# Side-chain choices for a minibinder against a SnoaL-like protein

The target is a SnoaL-like domain-containing protein from Actinomycetes: MQLWELVARERIRDTLALYNWSGDAGRLEDLTQSFCPDGILEIRGTATATGRAAIAEFLGGVTPAPPAVTAQPQVKRIVRHTLTNVRFTELTPQRAQVSSYFTVFTEVGLDHYGRYRDVFAPVDEAWLIAHRFVSTDWAAPNSTMAPPSSVS

The starting design is a 65-residue helical minibinder: MSGMSPDELRRFLEDQPRASRIADPERRRRAYARLEEIARRAGPEGERIYATFRIRNFYANLQRR

Here is the predicted structure of the unmutated complex.
Amino acid sequence: MQLWELVARERIRDTLALYNWSGDAGRLEDLTQSFCPDGILEIRGTATATGRAAIAEFLGGVTPAPPAVTAQPQVKRIVRHTLTNVRFTELTPQRAQVSSYFTVFTEVGLDHYGRYRDVFAPVDEAWLIAHRFVSTDWAAPNSTMAPPSSVS
Amino acid sequence: MSGMSPDELRRFLEDQPRASRIADPERRRRAYARLEEIARRAGPEGERIYATFRIRNFYANLQRR
Repeated sequence: MQLWELVARERIRDTLALYNWSGDAGRLEDLTQSFCPDGILEIRGTATATGRAAIAEFLGGVTPAPPAVTAQPQVKRIVRHTLTNVRFTELTPQRAQVSSYFTVFTEVGLDHYGRYRDVFAPVDEAWLIAHRFVSTDWAAPNSTMAPPSSVS
Repeated sequence: MSGMSPDELRRFLEDQPRASRIADPERRRRAYARLEEIARRAGPEGERIYATFRIRNFYANLQRR
């Protein structure tokens, strides 16, 4: 492994963390900075969004929040995405392919889990997501976020 | 009483943020199960609309930090 490869791997790991720290904090504009400007978020069976503005719109909407959003529930909402099994299946000076498992915990405990299949590209001194494909493999019946994958 | 059109389902779900505010996890699960069934009856596009609704509804209720 050459030095540039080690640096690229560490930059990619930091971008992976930025996505989930930002999303878990509800900072969707910060989340979109983990993508290339023309980056693609593709969620299996749901939608594909191209570009940072479209990604933010898809995840949070672009209209003012409904009044119900400003009325805080009594239950404190908590989310933690944890990434494991981060595997670099390709790494060149121009792109990387990276697969990972995500496991999501919320106030209900184990909420859902699945996989990211990512393409990264270098942008200045960072490596950013050019394409993220999200596959949810399982969701709890009481999941706060994902519909159950209730097919047996 | 067949499934809603995609546009009818979108409008219907816009009035459903109360399910996300149910504190009891089991009651919340049952509320979402009803919404999911309605969306499933609207066909594959209805299921996509519902999946988007769940994601957006989650972030709308997540406390920004």

The site on the target includes helical stretches around G23, L28 and F58, strand residues such as I43, T46 and V79, and loops carrying T63, P64, R77 and the run from P141 to P148. It offers a mixture of nonpolar side chains, polar groups and exposed backbone.

All structures and outcomes here come from structure prediction, and nothing has been measured in a binding experiment. Each design is built from the best one so far, called the template, and is compared with it.

## The aromatic pair and arginine of helix 3

What follows from changing Y to F at position 59, in the binder's third helix? The design ranks lower than the template. Binder Y59 lies against target G23, L28, L59 and M145, whereas the phenylalanine version cannot be placed reliably on the target. The substitution removes only a hydroxyl, which suggests that this group adds useful shape or polarity. No hydrogen bond is seen for it, however, so the contacts leave the loss unexplained.

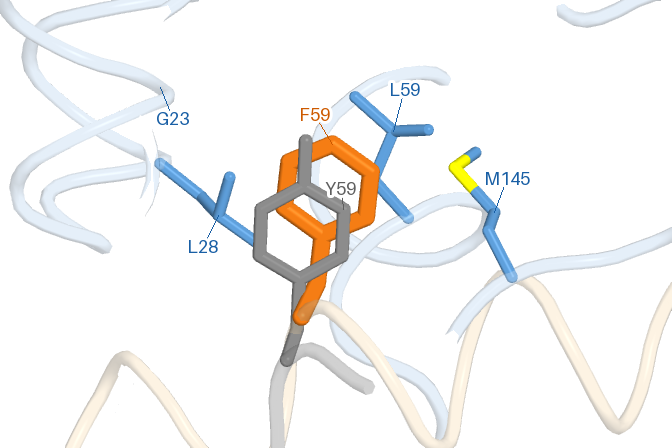
Y to F at binder position 59, with the old side chain in gray, the new one in orange, and target G23, L28, L59 and M145 in blue. These views use one predicted model apiece and draw its polar contacts as dashes; the discussion ignores those that don't recur across predictions.

How does the neighbouring substitution, F to E at position 58, fare? The modelled interface deteriorates. Binder F58 rests on target R77, V79, T144 and M145, and with glutamate the prediction finds no dependable arrangement. An acid could in principle pair with target R77, but that probably cannot make up for losing a broad ring against valine and methionine.

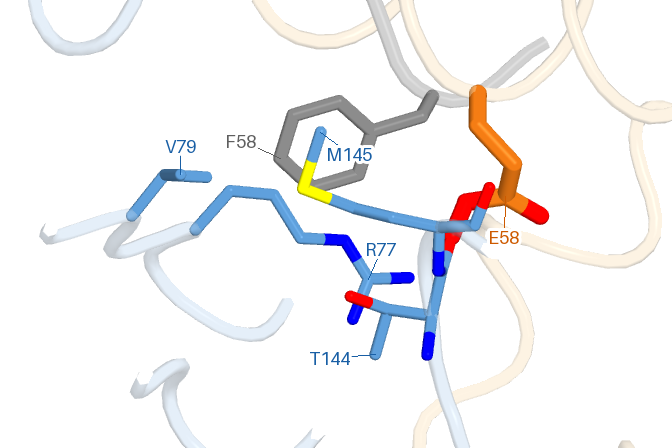
F to E at binder position 58, beside target R77, V79, T144 and M145.

What about R to L at position 56, on the same helix? This design ranks lower. Binder R56 donates hydrogen bonds to the backbone of target E57 and F58 and also leans on that phenylalanine. With leucine, the binder's placement becomes uncertain. Leucine offers nonpolar surface but no side-chain donor, so the missing hydrogen bonds are a likely cause.

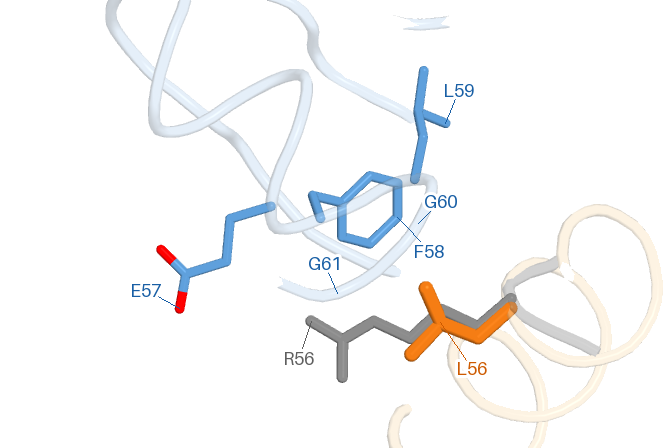
R to L at binder position 56, laid onto the template's pose, with target E57, F58, L59, G60 and G61.

What happens when F to N at position 58 is paired with R to H at position 64? The pair ranks below the template. Binder R64, in the terminal loop, has no lasting contact to lose, while the small, polar asparagine replaces the ring that covers target V79 and M145. No trustworthy complex emerges. Position 58 is the likelier cause, although the two effects are not separated.

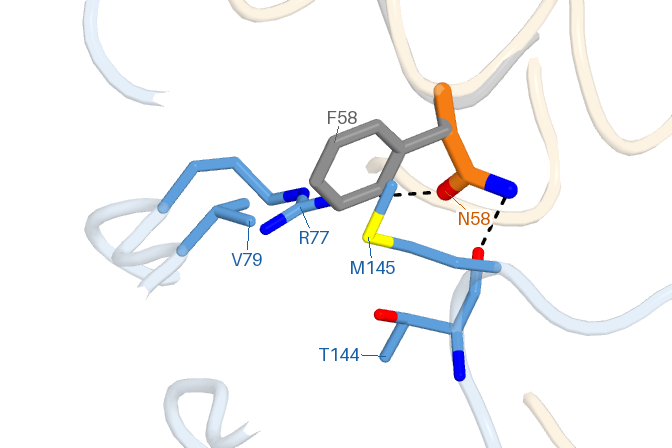
F to N at binder position 58, among target R77, V79, T144 and M145.

Suppose the substitutions are F to M at position 58 and Y to V at position 59: how does the interface respond? In the model, it deteriorates. The template's rings together span the surface from target L28 to M145, and without them the binder has no well-defined position. Both replacements are hydrophobic, so that property alone seems insufficient. Flexible methionine and short, branched valine may be poor stand-ins for flat rings.

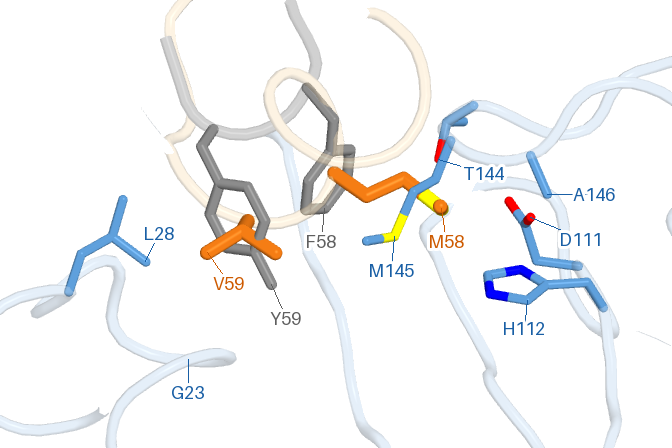
F to M at binder position 58 and Y to V at position 59, laid onto the template's pose, with target G23, L28, T144 and M145 among the residues drawn.

Where does a charge reversal, R to E at position 56, leave the design? It ranks lower, and the starting design remains the template. Glutamate cannot donate the hydrogen bonds that arginine makes to the backbone of target E57 and F58, and the predicted docking is again unreliable. Repulsion from target E57 may contribute, but the lack of a donor would explain both this result and the one for leucine.

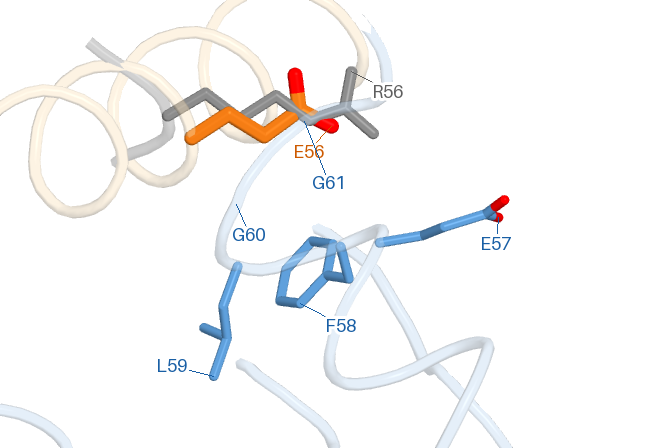
R to E at binder position 56, next to the target stretch from E57 to G61.

## Helix 2 and the end of helix 3

What comes of R to A at position 29, in helix 2, together with F to M at position 53, in helix 3? The modelled interface improves, and both substitutions enter the template. Binder R29 touches target P141 and N142, while alanine keeps only N142, and binder P25 now meets target V108. Position 53 has no consistent target contact before or after. A smaller residue at 29 may let helix 2 settle more comfortably, but neither substitution can be credited alone.

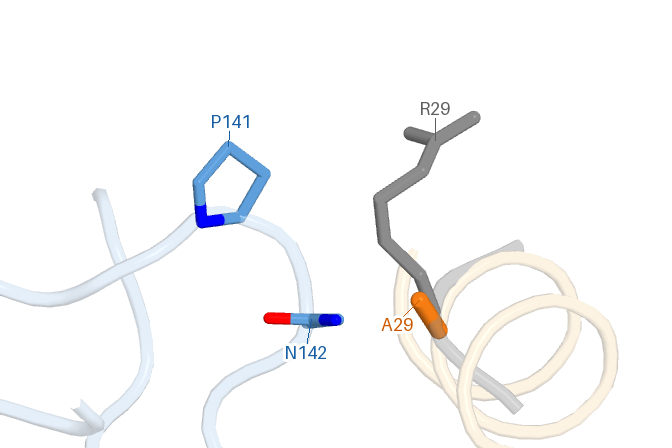
R to A at binder position 29, with target P141 and N142.

How does Q to R at position 63, near the end of helix 3, compare? It ranks higher and is carried forward. Like glutamine, arginine touches target G26 and hydrogen bonds to its backbone, but it also reaches target L28. Further along the helix, binder I55 gains contact with target I43. The longer side chain appears to add packing while preserving the polar anchor.

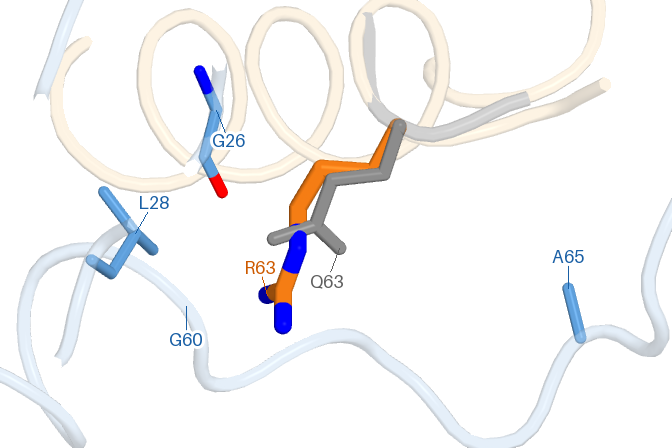
Q to R at binder position 63, with target G26, L28, G60 and A65.

## The middle of helix 3 and the flanking contacts

What is the effect of R to Q at position 21, in helix 1, with R to K at position 56? The ranking is essentially unchanged, and the template stays. Binder R21 only grazes target P66, V75 and R77, and glutamine grazes R77 alone. In this template, binder R56 hydrogen bonds to the backbone of target F58 and lies against G61. Lysine bonds to the backbone of target E57 and F58 and rests on the latter.

Elsewhere, binder A51 picks up target T46, and binder I55 trades target I43 for L59. Unlike leucine or glutamate, lysine remains a positively charged donor, which probably explains why it is tolerated.

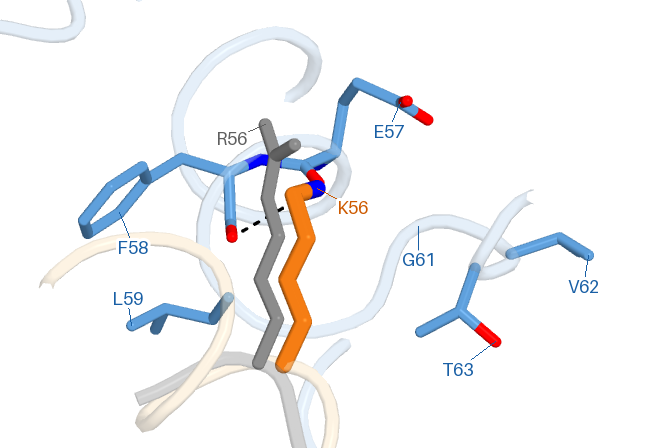
R to K at binder position 56, with target E57, F58, L59, G61, V62 and T63.

How does a design fare with S to Q at position 20, I to Y at position 55 and F to N at position 58? It ranks far lower. In the template, binder S20 in helix 1 makes a backbone hydrogen bond to target R77, binder I55 sits against target I43 and M145, and binder F58 covers target V79, T144 and M145. The variant has no credible placement. Asparagine at 58 also features in an earlier lower-ranked design, but this larger loss cannot be assigned to one substitution.

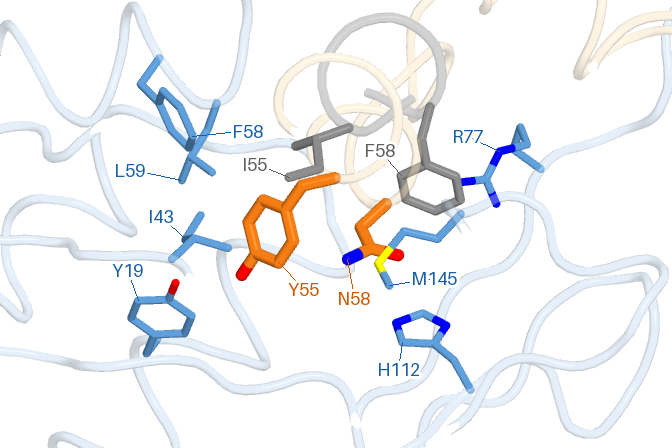
I to Y at binder position 55 and F to N at position 58, with target Y19, I43, F58, L59, R77, H112 and M145.

What does A to L at position 29 do? The modelled interface deteriorates. Leucine contacts target P141 in place of N142. Binder L13 gains target P64, but binder P25 loses target V108 and binder I55 loses target I43. Because this substitution stands alone, it shows a predicted preference for alanine over leucine, perhaps because extra bulk shifts the binder away from other contacts.

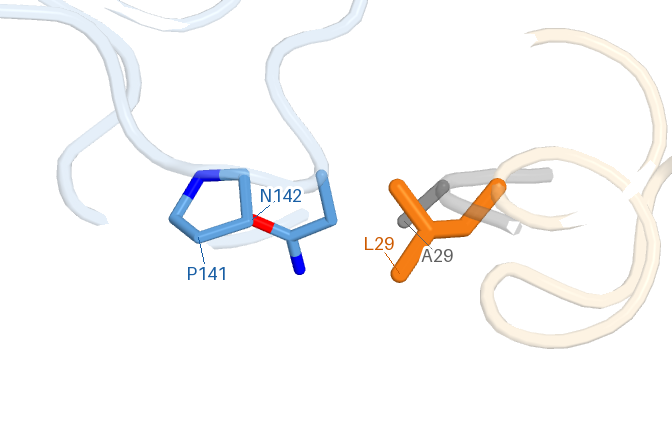
A to L at binder position 29, beside target P141 and N142.

And R to K at position 56 on its own? The design ranks about level with the template, which keeps its arginine. Lysine again hydrogen bonds to the backbone of target E57 and F58, and its packing is with target F58 where arginine's is with G61. Either long, basic side chain seems able to serve the carbonyl groups at the end of this target helix.

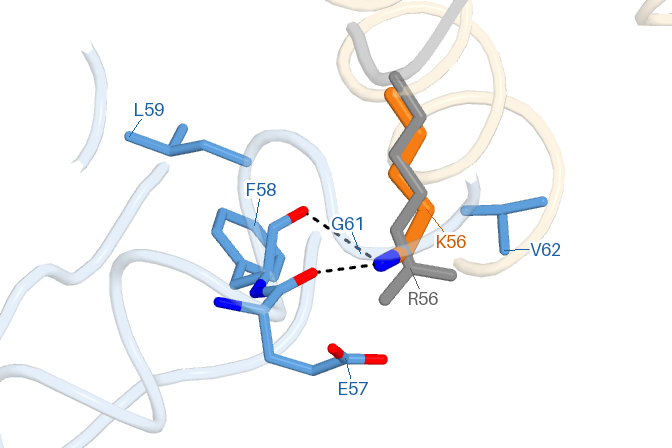
R to K at binder position 56, with target E57, F58, L59, G61 and V62.

How does the interface take I to W at position 55? It deteriorates sharply in the model. Isoleucine fits against target I43 and M145, whereas tryptophan leaves the prediction without a convincing complex. Both residues are nonpolar, so the likely difficulty is the size and shape of the rigid double ring.

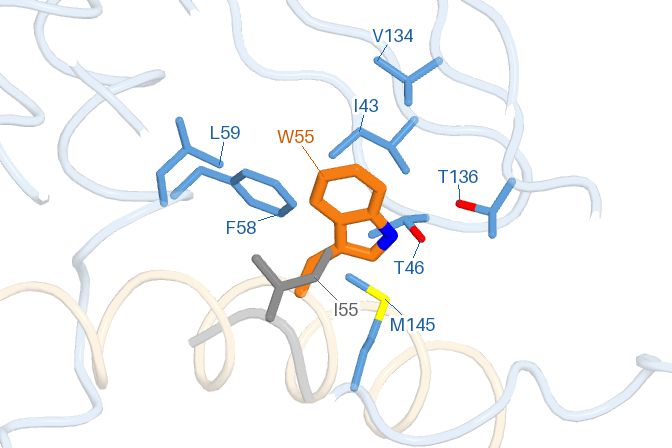
I to W at binder position 55, with target I43, T46, F58, L59, V134, T136 and M145.

What results from combining A to R at position 29, E to N at position 36 and R to K at position 63? The combination ranks lower. Arginine at 29 moves the contact from target N142 to P141, and binder P25 loses target V108, as it does with leucine. On helix 2, the hydrogen bond from binder E36 to target S149 gives way to asparagine resting on target P148.

Lysine at 63 only brushes target G26 and L28 and lacks the backbone hydrogen bond, although binder R54 gains target P147. Any of these losses could matter. The contacts suggest that lysine mimics arginine less well at 63 than at 56.

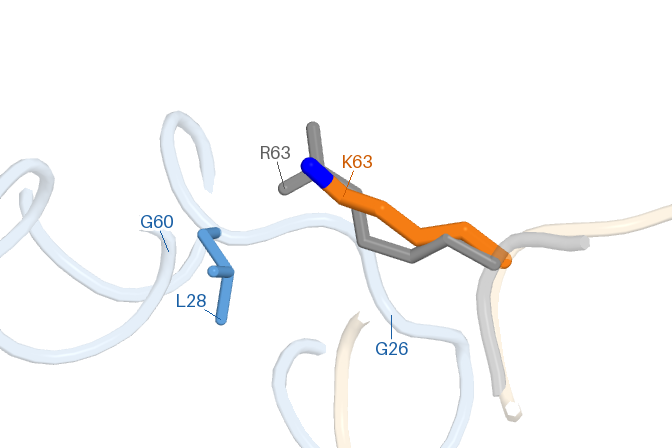
R to K at binder position 63, with target G26, L28 and G60.

## Helices 1 and 3 beside the target's T63 loop

What happens with P to A at position 17 and R to Q at position 21, both in helix 1, plus R to E at position 27 in helix 2? The design ranks far higher and becomes the template. Alanine at 17 lightly touches target P64, where proline has no stable contact. Glutamine at 21 gives up arginine's faint contacts with target P66, V75 and R77, and position 27 has no steady partner in either form. Elsewhere, binder L13 meets target P64 and binder M53 meets target T63.

These modest changes do not fully explain so large a gain. Replacing proline may regularize helix 1, and less positive charge may ease the approach to target R77. Glutamine at 21 makes little difference in the earlier design that carries it, but no substitution is isolated here.

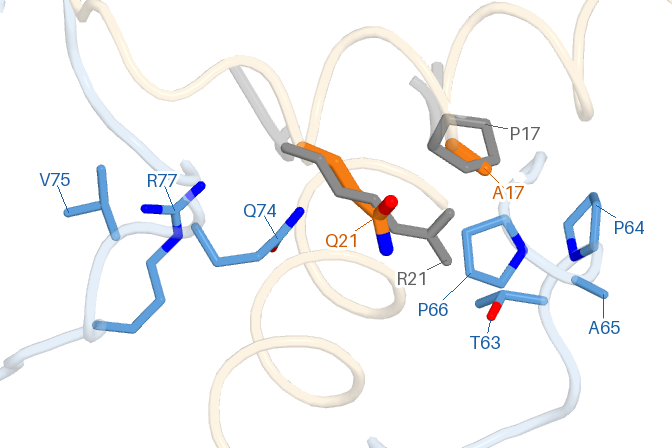
R to Q at binder position 21 and P to A at position 17, with target T63, P64, A65, P66, Q74, V75 and R77.

Where does E to M at position 14, also in helix 1, place the design? It ranks about the same, and the substitution is not kept. Glutamate skims target P64, while methionine lies against P64 and P66, and binder A17 also gains target P66. Methionine is a reasonable partner for proline rings, yet more contact with this loop brings no clear predicted benefit.

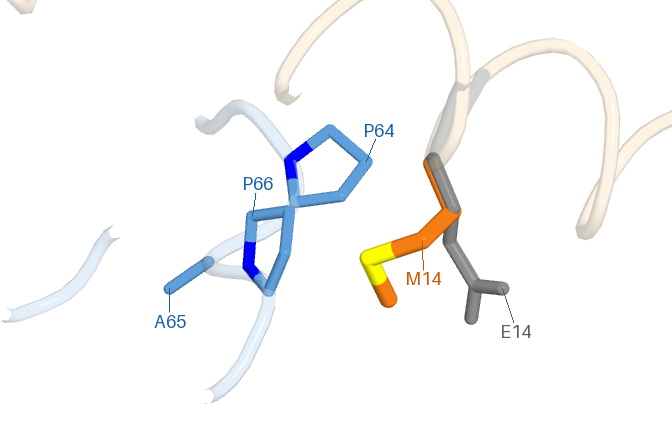
E to M at binder position 14, with target P64, A65 and P66.

What about I to Y at position 55 together with N to L at position 57, both in helix 3? The modelled interface deteriorates, so the template is retained. Binder I55 here touches target I43 and F58, while tyrosine touches I43 and M145. Leucine at 57 loses asparagine's contact with target T63. Binder R56 also loses target G61, although binder R63 gains a salt bridge to target E29. Tyrosine can evidently be accommodated in this model, and the decline could reflect its bulk, the loosened loop contacts or both.

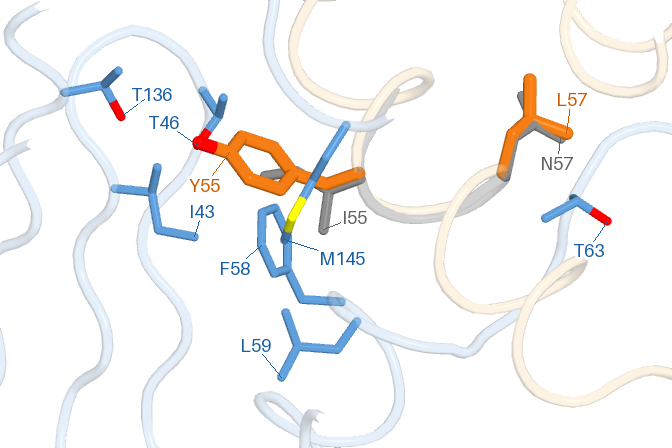
I to Y at binder position 55 and N to L at position 57, with target I43, T46, F58, L59, T63, T136 and M145.

## The whole interface

The best design overall is: MSGMSPDELRRFLEDQARASQIADPEERARAYARLEEIARRAGPEGERIYATMRIRNFYANLRRR

It ranks far higher than the starting design, and its interface is predicted with confidence. It carries P to A at position 17, R to Q at 21, R to E at 27, R to A at 29, F to M at 53 and Q to R at 63.

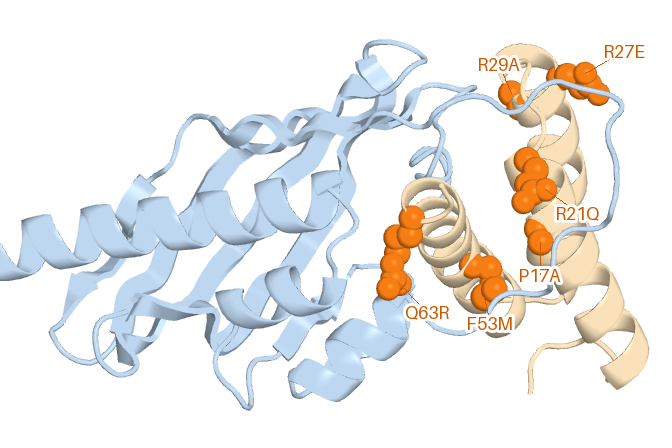
The whole final complex, with the target in pale blue, the binder in pale orange and the side chains that differ from the start as orange spheres.

The predictions favor an interface carried by helix 3. Its nonpolar core uses binder I55 against target I43 and F58, binder F58 and L62 against target R77 and V79, and binder Y59 against target G23, L28, L59 and M145. Around this core, long basic side chains hydrogen bond to the target's backbone: binder R54 to S143, arginine or lysine at 56 to F58, and R63 to G26. Binder R54 and L62 are never varied, so their roles rest on contacts alone.

On the flanks, the predictions favor a small alanine at binder position 29. They also favor binder A17, Q21 and E27 as a set, while M53 is supported only in company with A29.

The choices they disfavor are non-aromatic replacements for the pair at 58 and 59, loss of the hydroxyl at 59, tryptophan at 55, tyrosine at 55 combined with leucine at 57, a side chain at 56 that cannot donate hydrogen bonds, and added bulk at 29.